Designing a minibinder against a bacterial GYD domain-containing protein

The target is a GYD domain-containing protein from bacteria.

Target sequence: MQFVTLAKAAPGRAKDLFGGGLAHLNSLAQQHGIHIQVAMITYGGYDLVSVWSAPDQATANRFLRAVAETGLLVTDTMLAVPAESF

Starting binder sequence: SKYFEKVFLEAVRFQVGLAASLVDLARERAGGSSPPTERKARGIVDHTVRKLEALANRLRALLSEETLREFDRLIRELRAEV

Computed backbone of the complex, before any changes:
């Protein structure tokens, strides 16, 4: 299953996010069996955009709960399918 | 198409499941239920419902009555969390 996440640094957490938090988030993804296909730092309405996959919704849900527990990000995660599917 | 409506409902179930999980997390961190915790939980649910209702509205011409009934059931299920 494929997902797109749009994220911002949580209020007051930009220093932590860019000061090792990104490496921590990558480690969480690895621990949960998440494959990061694309990860980009963006300059605008969001700070991080990623495309990633999980074997099922339960795995994705556990990962996103663990991400929420860090308090580093405010996220909007969407189930995604290739546009070519339509 | 059936594929389009299948993916739509899968996305709705994902969002409902995630919102419920985040409500549980908020309550777990607070050690139970309190007025500030329940306001946060309601905020999570209201935000999720607004997103999904806006999505369903944009896609309405592509969704069958059967799919809209299941959508409504999933929304009611989420609202029952708070």
């Amino acid at each position: 299953m494929q997902f797109v996440t749009l994220a911002k640094a949580a209020p007051g957490r930009a220093k932590d996010l860019f000061g090792g938090g990104l490496a921590h988030l990558n480690s969480l993804a690895q621990q949960h069996g998440i494959h990061i296909q694309v990860a980009m730092i963006t300059y605008g309405g969001y700070d991080l955009v990623s495309v990633w996959s999980a074997p099922d919704q339960a795995t994705a849900n556990r990962f996103l709960r663990a991400v929420a527990e860090t308090g580093l990000l405010v996220t909007d995660t969407m189930l995604a399918v290739p546009a070519e599917s339509f | 198409s059936k594929y389009f409506e299948k993916v739509f409902l899968e996305a709705v179930r994902f969002q409902v499941g995630l919102a419920a999980s985040l409500v549980d997390l908020a309550r777990e961190r607070a050690g139970g239920s309190s007025p500030p915790t329940e306001r946060k939980a309601r905020g999570i649910v209201d935000h999720t419902v607004r997103k999904l209702e806006a999505l369903a509205n944009r896609l309405r011409a592509l969704l069958s009555e059967e799919t809209l009934r299941e959508f409504d059931r999933l929304i009611r299920e989420l609202r029952a969390e708070v």

Every structure and binding outcome described here comes from computational prediction, and none has been measured.

1. Judge the binder variant L18N: does binding to the target drop? Prediction: No, it holds about steady. L18, in the binder's first helix, rests against target L64, while the polar asparagine only grazes target N61 and L64. Backbone hydrogen bonds from binder E10 to target Q57 and from binder G17 to target N61 disappear, and one forms from binder R13 to target Q57. The leucine's hydrophobic contact appears dispensable. The starting design remains the current lead, on which the next variant is built.

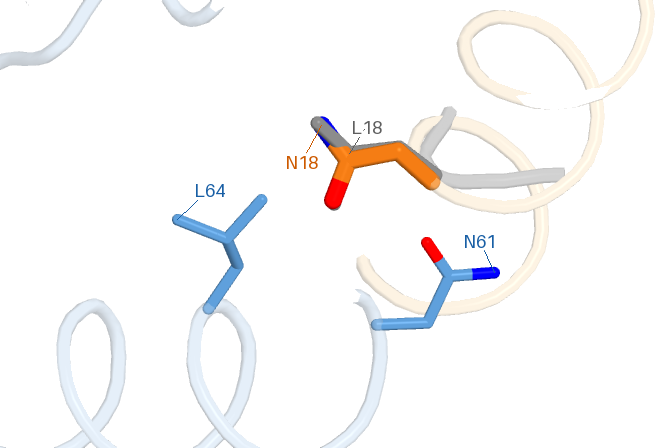
L18N beside target N61 and L64, with the old side chain in gray, the new one in orange and target residues in blue. These views use one predicted model apiece and draw its polar contacts as dashes; some don't hold up in repeat predictions, and the text doesn't count them.

2. What happens to binding when the binder carries R29Q? Prediction: Binding probably improves. R29, late in the first helix, lies against target E69 and hydrogen-bonds to its backbone, whereas the shorter, neutral glutamine hardly reaches that residue. The contacts do not explain the gain. This variant becomes the current lead.

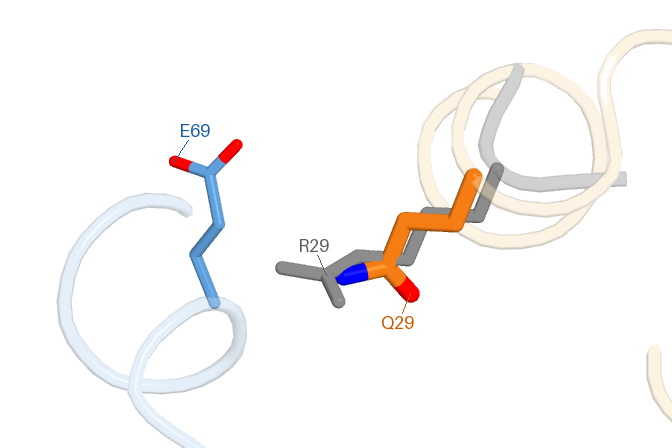
R29Q beside target E69.

3. Do E10R, F14A and Q15P together disrupt association with the target? Prediction: Yes, severely. In the current lead, binder F14 nestles among target F3, Q57, L64 and T77. The backbone of binder E10 hydrogen-bonds to target Q57, and binder Q15 bonds to the backbone of target T77. The variant cannot be placed reliably on the target. Removing the aromatic ring, reversing a charge and putting proline in a helix are all plausible causes. None of these mutations is kept.

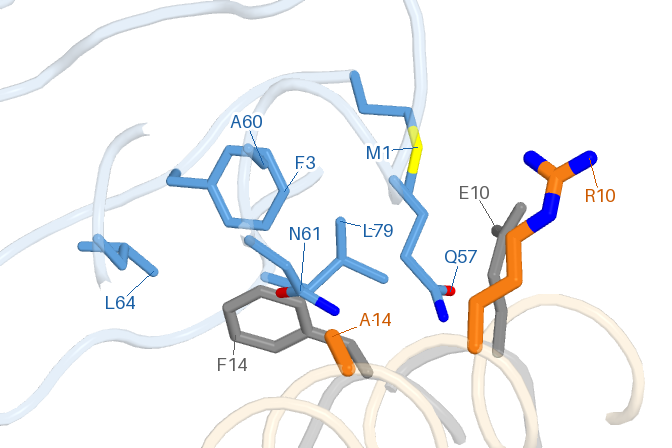
F14A and E10R, with target residues including F3, Q57, L64 and L79.

4. How does a variant with A11L, L18S and Q29K compare with the current lead? Prediction: It probably underperforms by a wide margin. Before the change, binder A11 meets target L79, binder L18 meets target L64, and binder Q29 brushes target E69. Afterward, no dependable arrangement emerges. Leucine adds bulk, serine removes hydrophobic surface and lysine restores a positive charge, but their effects cannot be separated. The current lead stands.

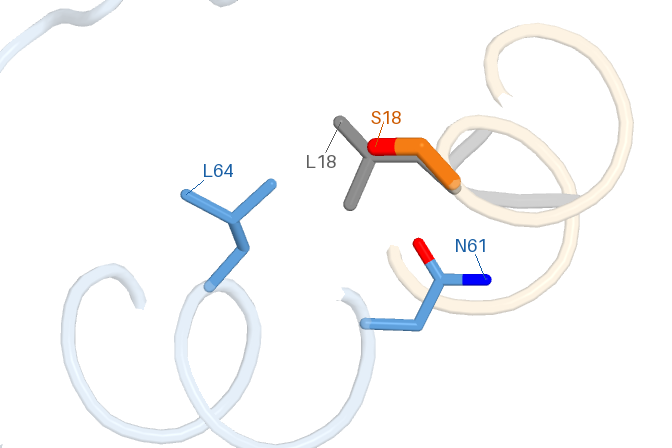
L18S beside target N61 and L64.

5. Does the binder gain or lose affinity with Y3W, A11F, L18M and L25Q? Prediction: It loses a great deal. These mutations span the first helix, from Y3, which lies against target S85 and F86, to L25, which covers target R65, A68 and E69. The variant's position on the target is uncertain. Larger rings at binder positions 3 and 11 may fit poorly in this combination, or glutamine may be a poor substitute for the nonpolar L25. The variant is set aside.

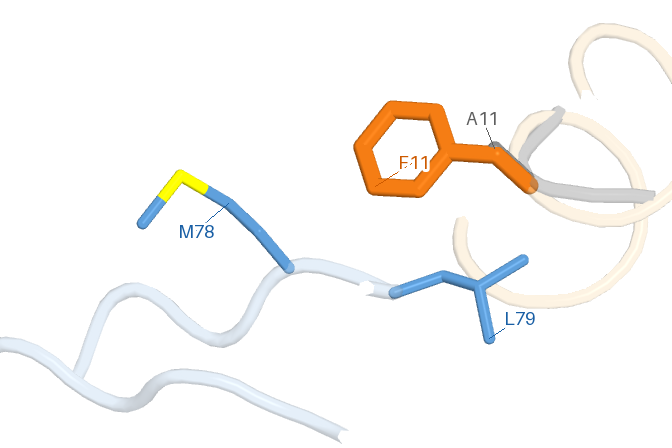
A11F beside target M78 and L79, with the variant overlaid on the earlier design's pose.

6. Judge the variant with V7Q, E10W and F14K: does binding drop? Prediction: Yes, it drops sharply. Binder V7 normally touches target V81, and binder F14 occupies the largely hydrophobic patch around target F3 and L64. The model finds no convincing placement for the variant. Putting polar or charged groups on these surfaces is probably costly, though the bulky tryptophan may also contribute. The current lead is unchanged.

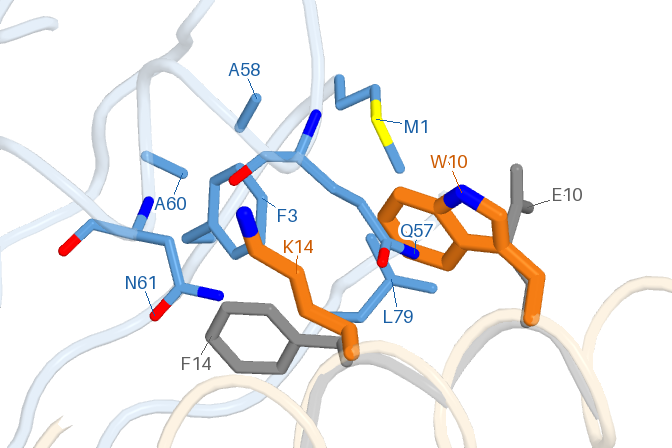
F14K and E10W overlaid on the earlier design's pose, with target residues including M1, F3, Q57 and N61.

7. What happens to binding when the binder carries Y3R, F4V and E28D? Prediction: Binding probably improves. Where binder Y3 simply leans on target S85 and F86, arginine hydrogen-bonds to the side chain and backbone of S85 while still touching F86. The smaller binder V4 also keeps its contact with target F86. Binder D28 preserves the salt bridge to target R65 without the close approach that E28 makes to the negative target E69, and binder F14 gains contact with target N61. New hydrogen bonding and reduced repulsion could both help. All three mutations enter the current lead.

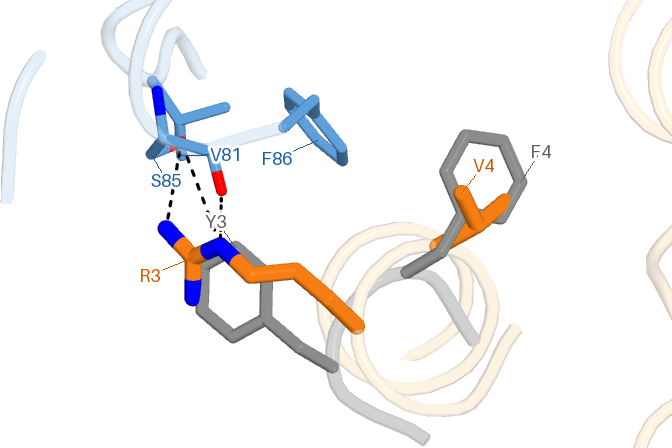
Y3R and F4V beside target V81, S85 and F86.

8. Do D24Y, L25E, D28E and K51R disrupt association with the target? Prediction: Yes, association is badly disrupted. In the current lead, binder D24 and D28 form salt bridges with target R65, and K51, on the binder's second helix, pairs with target D76. The variant's contacts cannot be assigned with confidence. One possible cause is that L25E replaces a nonpolar contact with a negative charge near target E69, while the other mutations may disturb the charge pairs. None is carried forward.

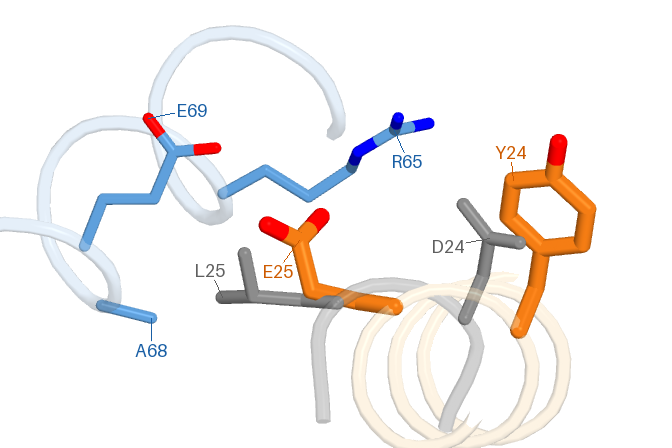
L25E and D24Y beside target R65, A68 and E69.

9. How does the combination R3I, A11E, L18S and L25Q fare against the current lead? Prediction: It probably falls far short. Isoleucine cannot make the side-chain hydrogen bonds that binder R3 offers target S85, and glutamate brings a charge to the position facing the hydrophobic target L79. Two binder leucines at the interface also become polar. With no trustworthy model of the complex, these remain possible explanations only. The current lead stays.

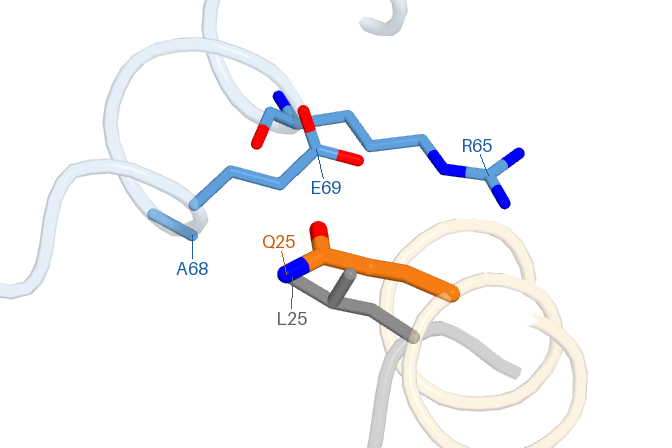
L25Q beside target R65, A68 and E69.

10. Does the binder gain or lose affinity with K6E, A11Y, L18G and E65A? Prediction: It gains affinity. Binder A11 reaches only target L79, whereas tyrosine spreads across target M78 and L79. Binder G18 gives up target L64 and just skims target N61. Binder positions 6 and 65, the latter in the third helix, make no lasting target contact before or after. Elsewhere, binder V7 gains target F86, the backbone of binder F14 hydrogen-bonds to target N61, and binder D24 loses its salt bridge to target R65. The tyrosine's wider coverage is a plausible contributor, but its effect is not isolated. All four mutations join the current lead.

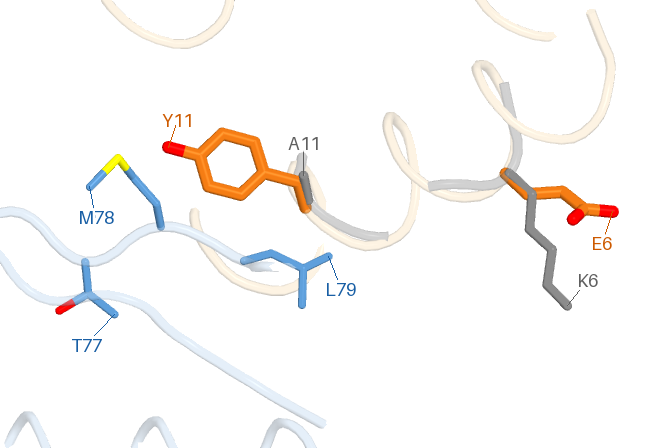
A11Y and K6E, shown with target T77, M78 and L79.

11. Judge the variant with R3Y, V4F, Y11E and D28E: does binding drop? Prediction: Yes, steeply. Three of these mutations undo the favorable set from variant 7, and the fourth replaces the ring lying over target M78 and L79 with a carboxylate. Either change could hurt, and the model gives no reliable complex to help distinguish them. The current lead is retained.

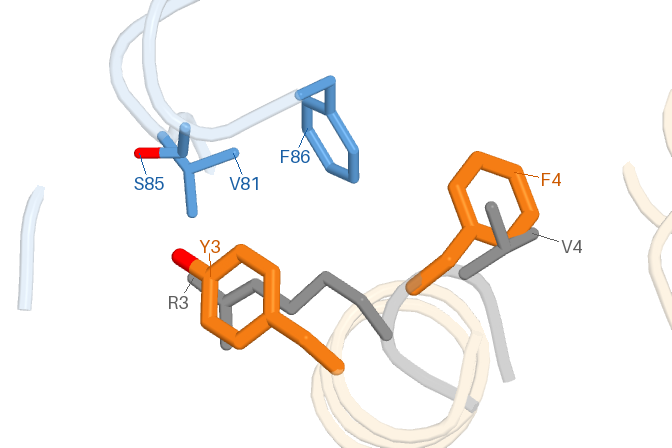
R3Y and V4F beside target V81, S85 and F86.

12. What happens to binding when the binder carries S21D? Prediction: Binding probably deteriorates greatly. Binder S21, in the first helix, makes a backbone hydrogen bond to target R65. Aspartate loses that bond and makes only glancing contact with target N61 and R65. A nearby arginine does not guarantee a salt bridge, and this closely fitted spot seems to suit a small, neutral side chain. Serine stays.

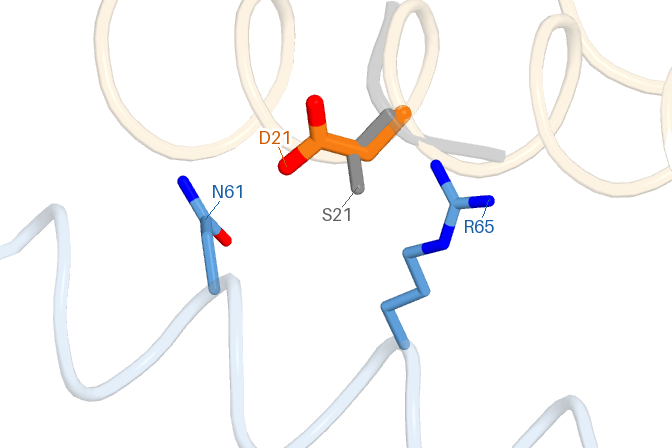
S21D beside target N61 and R65.

13. Do R3A, E10D, F14M and G17M disrupt association with the target? Prediction: Yes, strongly. In the current lead, binder E10 lies along target M1 and L79, binder F14 sits among target F3, Q57, N61, L64 and T77, and binder G17 lightly touches target N61. The variant settles into no clear arrangement. Shortening binder R3 and E10, losing the ring and adding bulk in place of glycine could each spoil the fit. The variant is dropped.

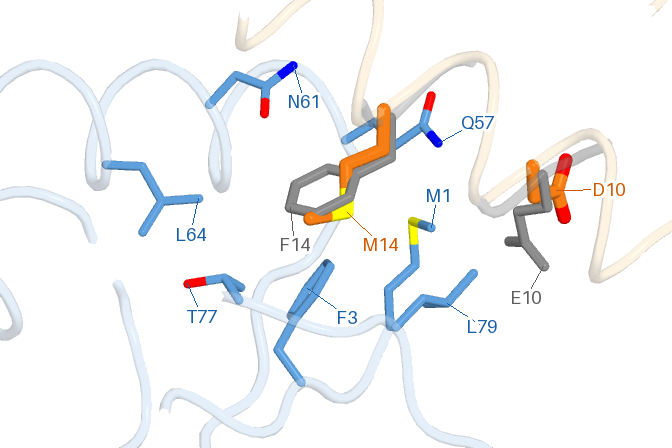
F14M and E10D, with target residues including M1, F3, L64 and L79.

14. How does a variant with R3Q, R13N and L22I compare with the current lead? Prediction: It probably performs far worse. Binder Q3 still hydrogen-bonds to target S85 and touches target F86. Binder position 13 stays in marginal contact with target Q57, as does position 22 with target R65 and A68, now joined by L64. Binder V7 does lose target F86, but these modest shifts do not readily explain so large a decline. The current lead holds.

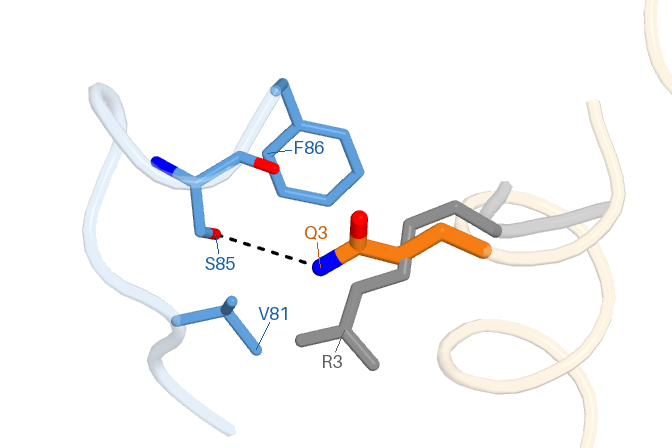
R3Q beside target V81, S85 and F86.

15. Does the binder gain or lose affinity with Y11Q, Q15L, L25H and Q29K? Prediction: It loses affinity heavily. The mutations remove the ring covering target M78 and L79, the amide bonded to the backbone of target T77, and the leucine against target R65, A68 and E69. They also add a positive charge at binder position 29. The resulting complex is too uncertain to show which matters most, and none is kept.

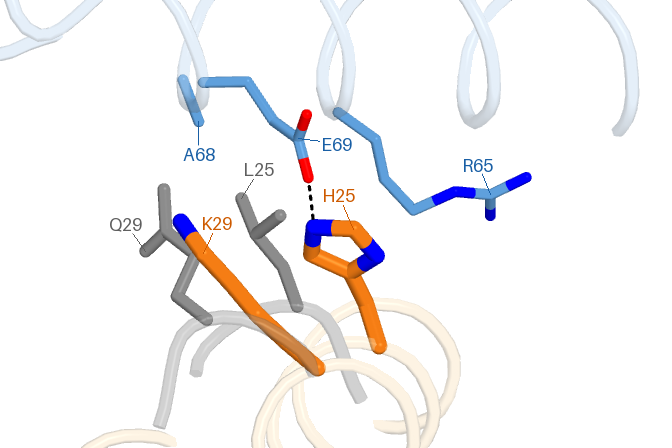
L25H and Q29K beside target R65, A68 and E69.

16. Judge the variant with R3N, F14Y and D28E: does binding drop? Prediction: Yes, by a large margin. No well-defined complex emerges, so the reasons are inferred. The added hydroxyl may be hard to accommodate near target F3 and L64, asparagine may be too short to reach target S85, and glutamate may restore repulsion with target E69. The current lead remains.

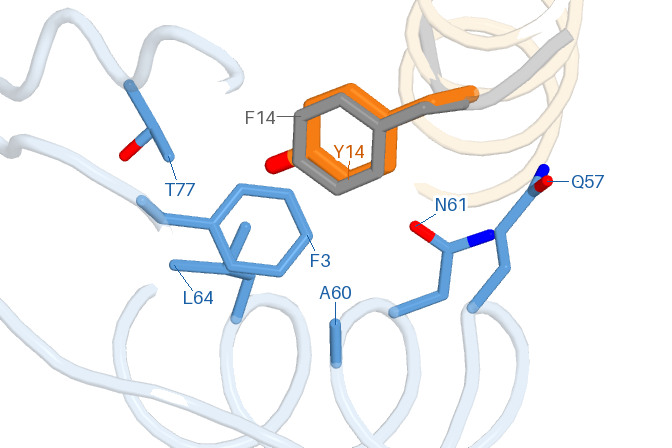
F14Y among target F3, Q57, A60, N61, L64 and T77.

17. What happens to binding when the binder carries Y11F? Prediction: Binding probably weakens. Both rings lie over target M78 and L79. Since only the hydroxyl is removed, that group appears to help, although the contacts do not reveal how. Tyrosine stays.

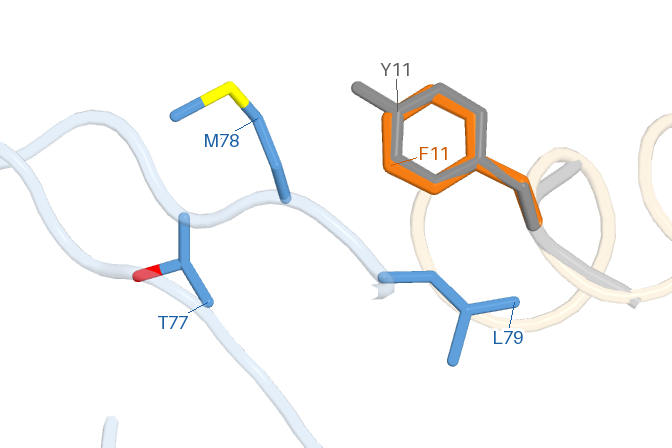
Y11F beside target T77, M78 and L79.

18. Does R3F disrupt association with the target? Prediction: Yes, severely. Phenylalanine still touches target S85 and F86 but loses the hydrogen bond to S85, and binder V7 loses contact with target F86. This single mutation suggests that packing alone is a poor substitute for arginine. Variant 14 keeps the hydrogen bond and also fares badly, so arginine's length or charge may matter too, though other mutations cloud that comparison. Arginine stays.

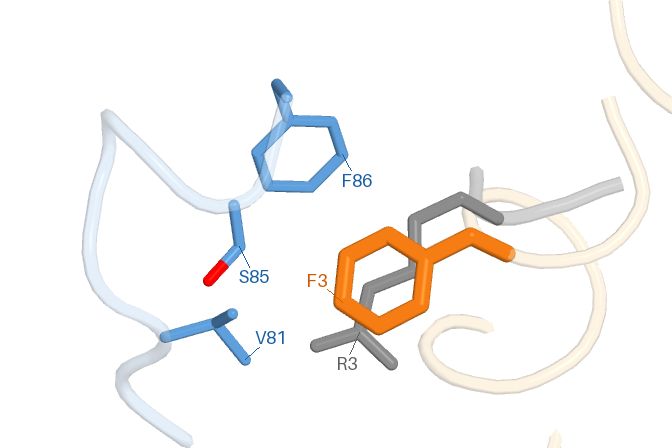
R3F beside target V81, S85 and F86.

The best design overall is variant 10, which carries Y3R, F4V, K6E, A11Y, L18G, E28D, R29Q and E65A relative to the start. It is predicted to bind far better than the starting design, and its interface is modelled with moderate confidence.

Final binder sequence: SKRVEEVFLEYVRFQVGGAASLVDLARDQAGGSSPPTERKARGIVDHTVRKLEALANRLRALLSAETLREFDRLIRELRAEV

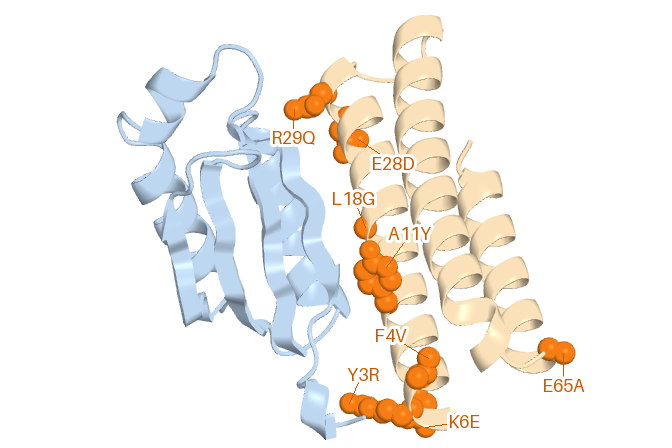
The whole final complex, with the target in pale blue, the binder in pale orange and side chains that differ from the start as orange spheres.

The predictions favor a binder that lays one helix along this target, with aromatic side chains at its center. Binder F14 fills the patch around target F3, L64 and T77, and every variant replacing it fares badly, though always alongside other mutations. At binder position 11, facing target M78 and L79, tyrosine is preferred to phenylalanine. Nearby, binder E10 lies against target M1 and L79, and binder Q15 hydrogen-bonds to the backbone of target T77.

Near the start of the helix, the favored design has arginine at position 3 for target S85, and valines at positions 4 and 7 for the surface formed by target V81 and F86. Farther along, it meets target R65 with a small, neutral S21, a nonpolar L25 and a short, acidic D28, and glutamine is preferred to arginine at binder position 29. Binder K51 adds a salt bridge to target D76, while binder position 18 needs no large hydrophobic side chain.

The predictions argue most directly against aspartate at binder position 21 and phenylalanine at position 3. With less certainty, because the evidence comes from combined mutations, they also discourage charges at binder positions 11 and 14 and polar replacements for L25.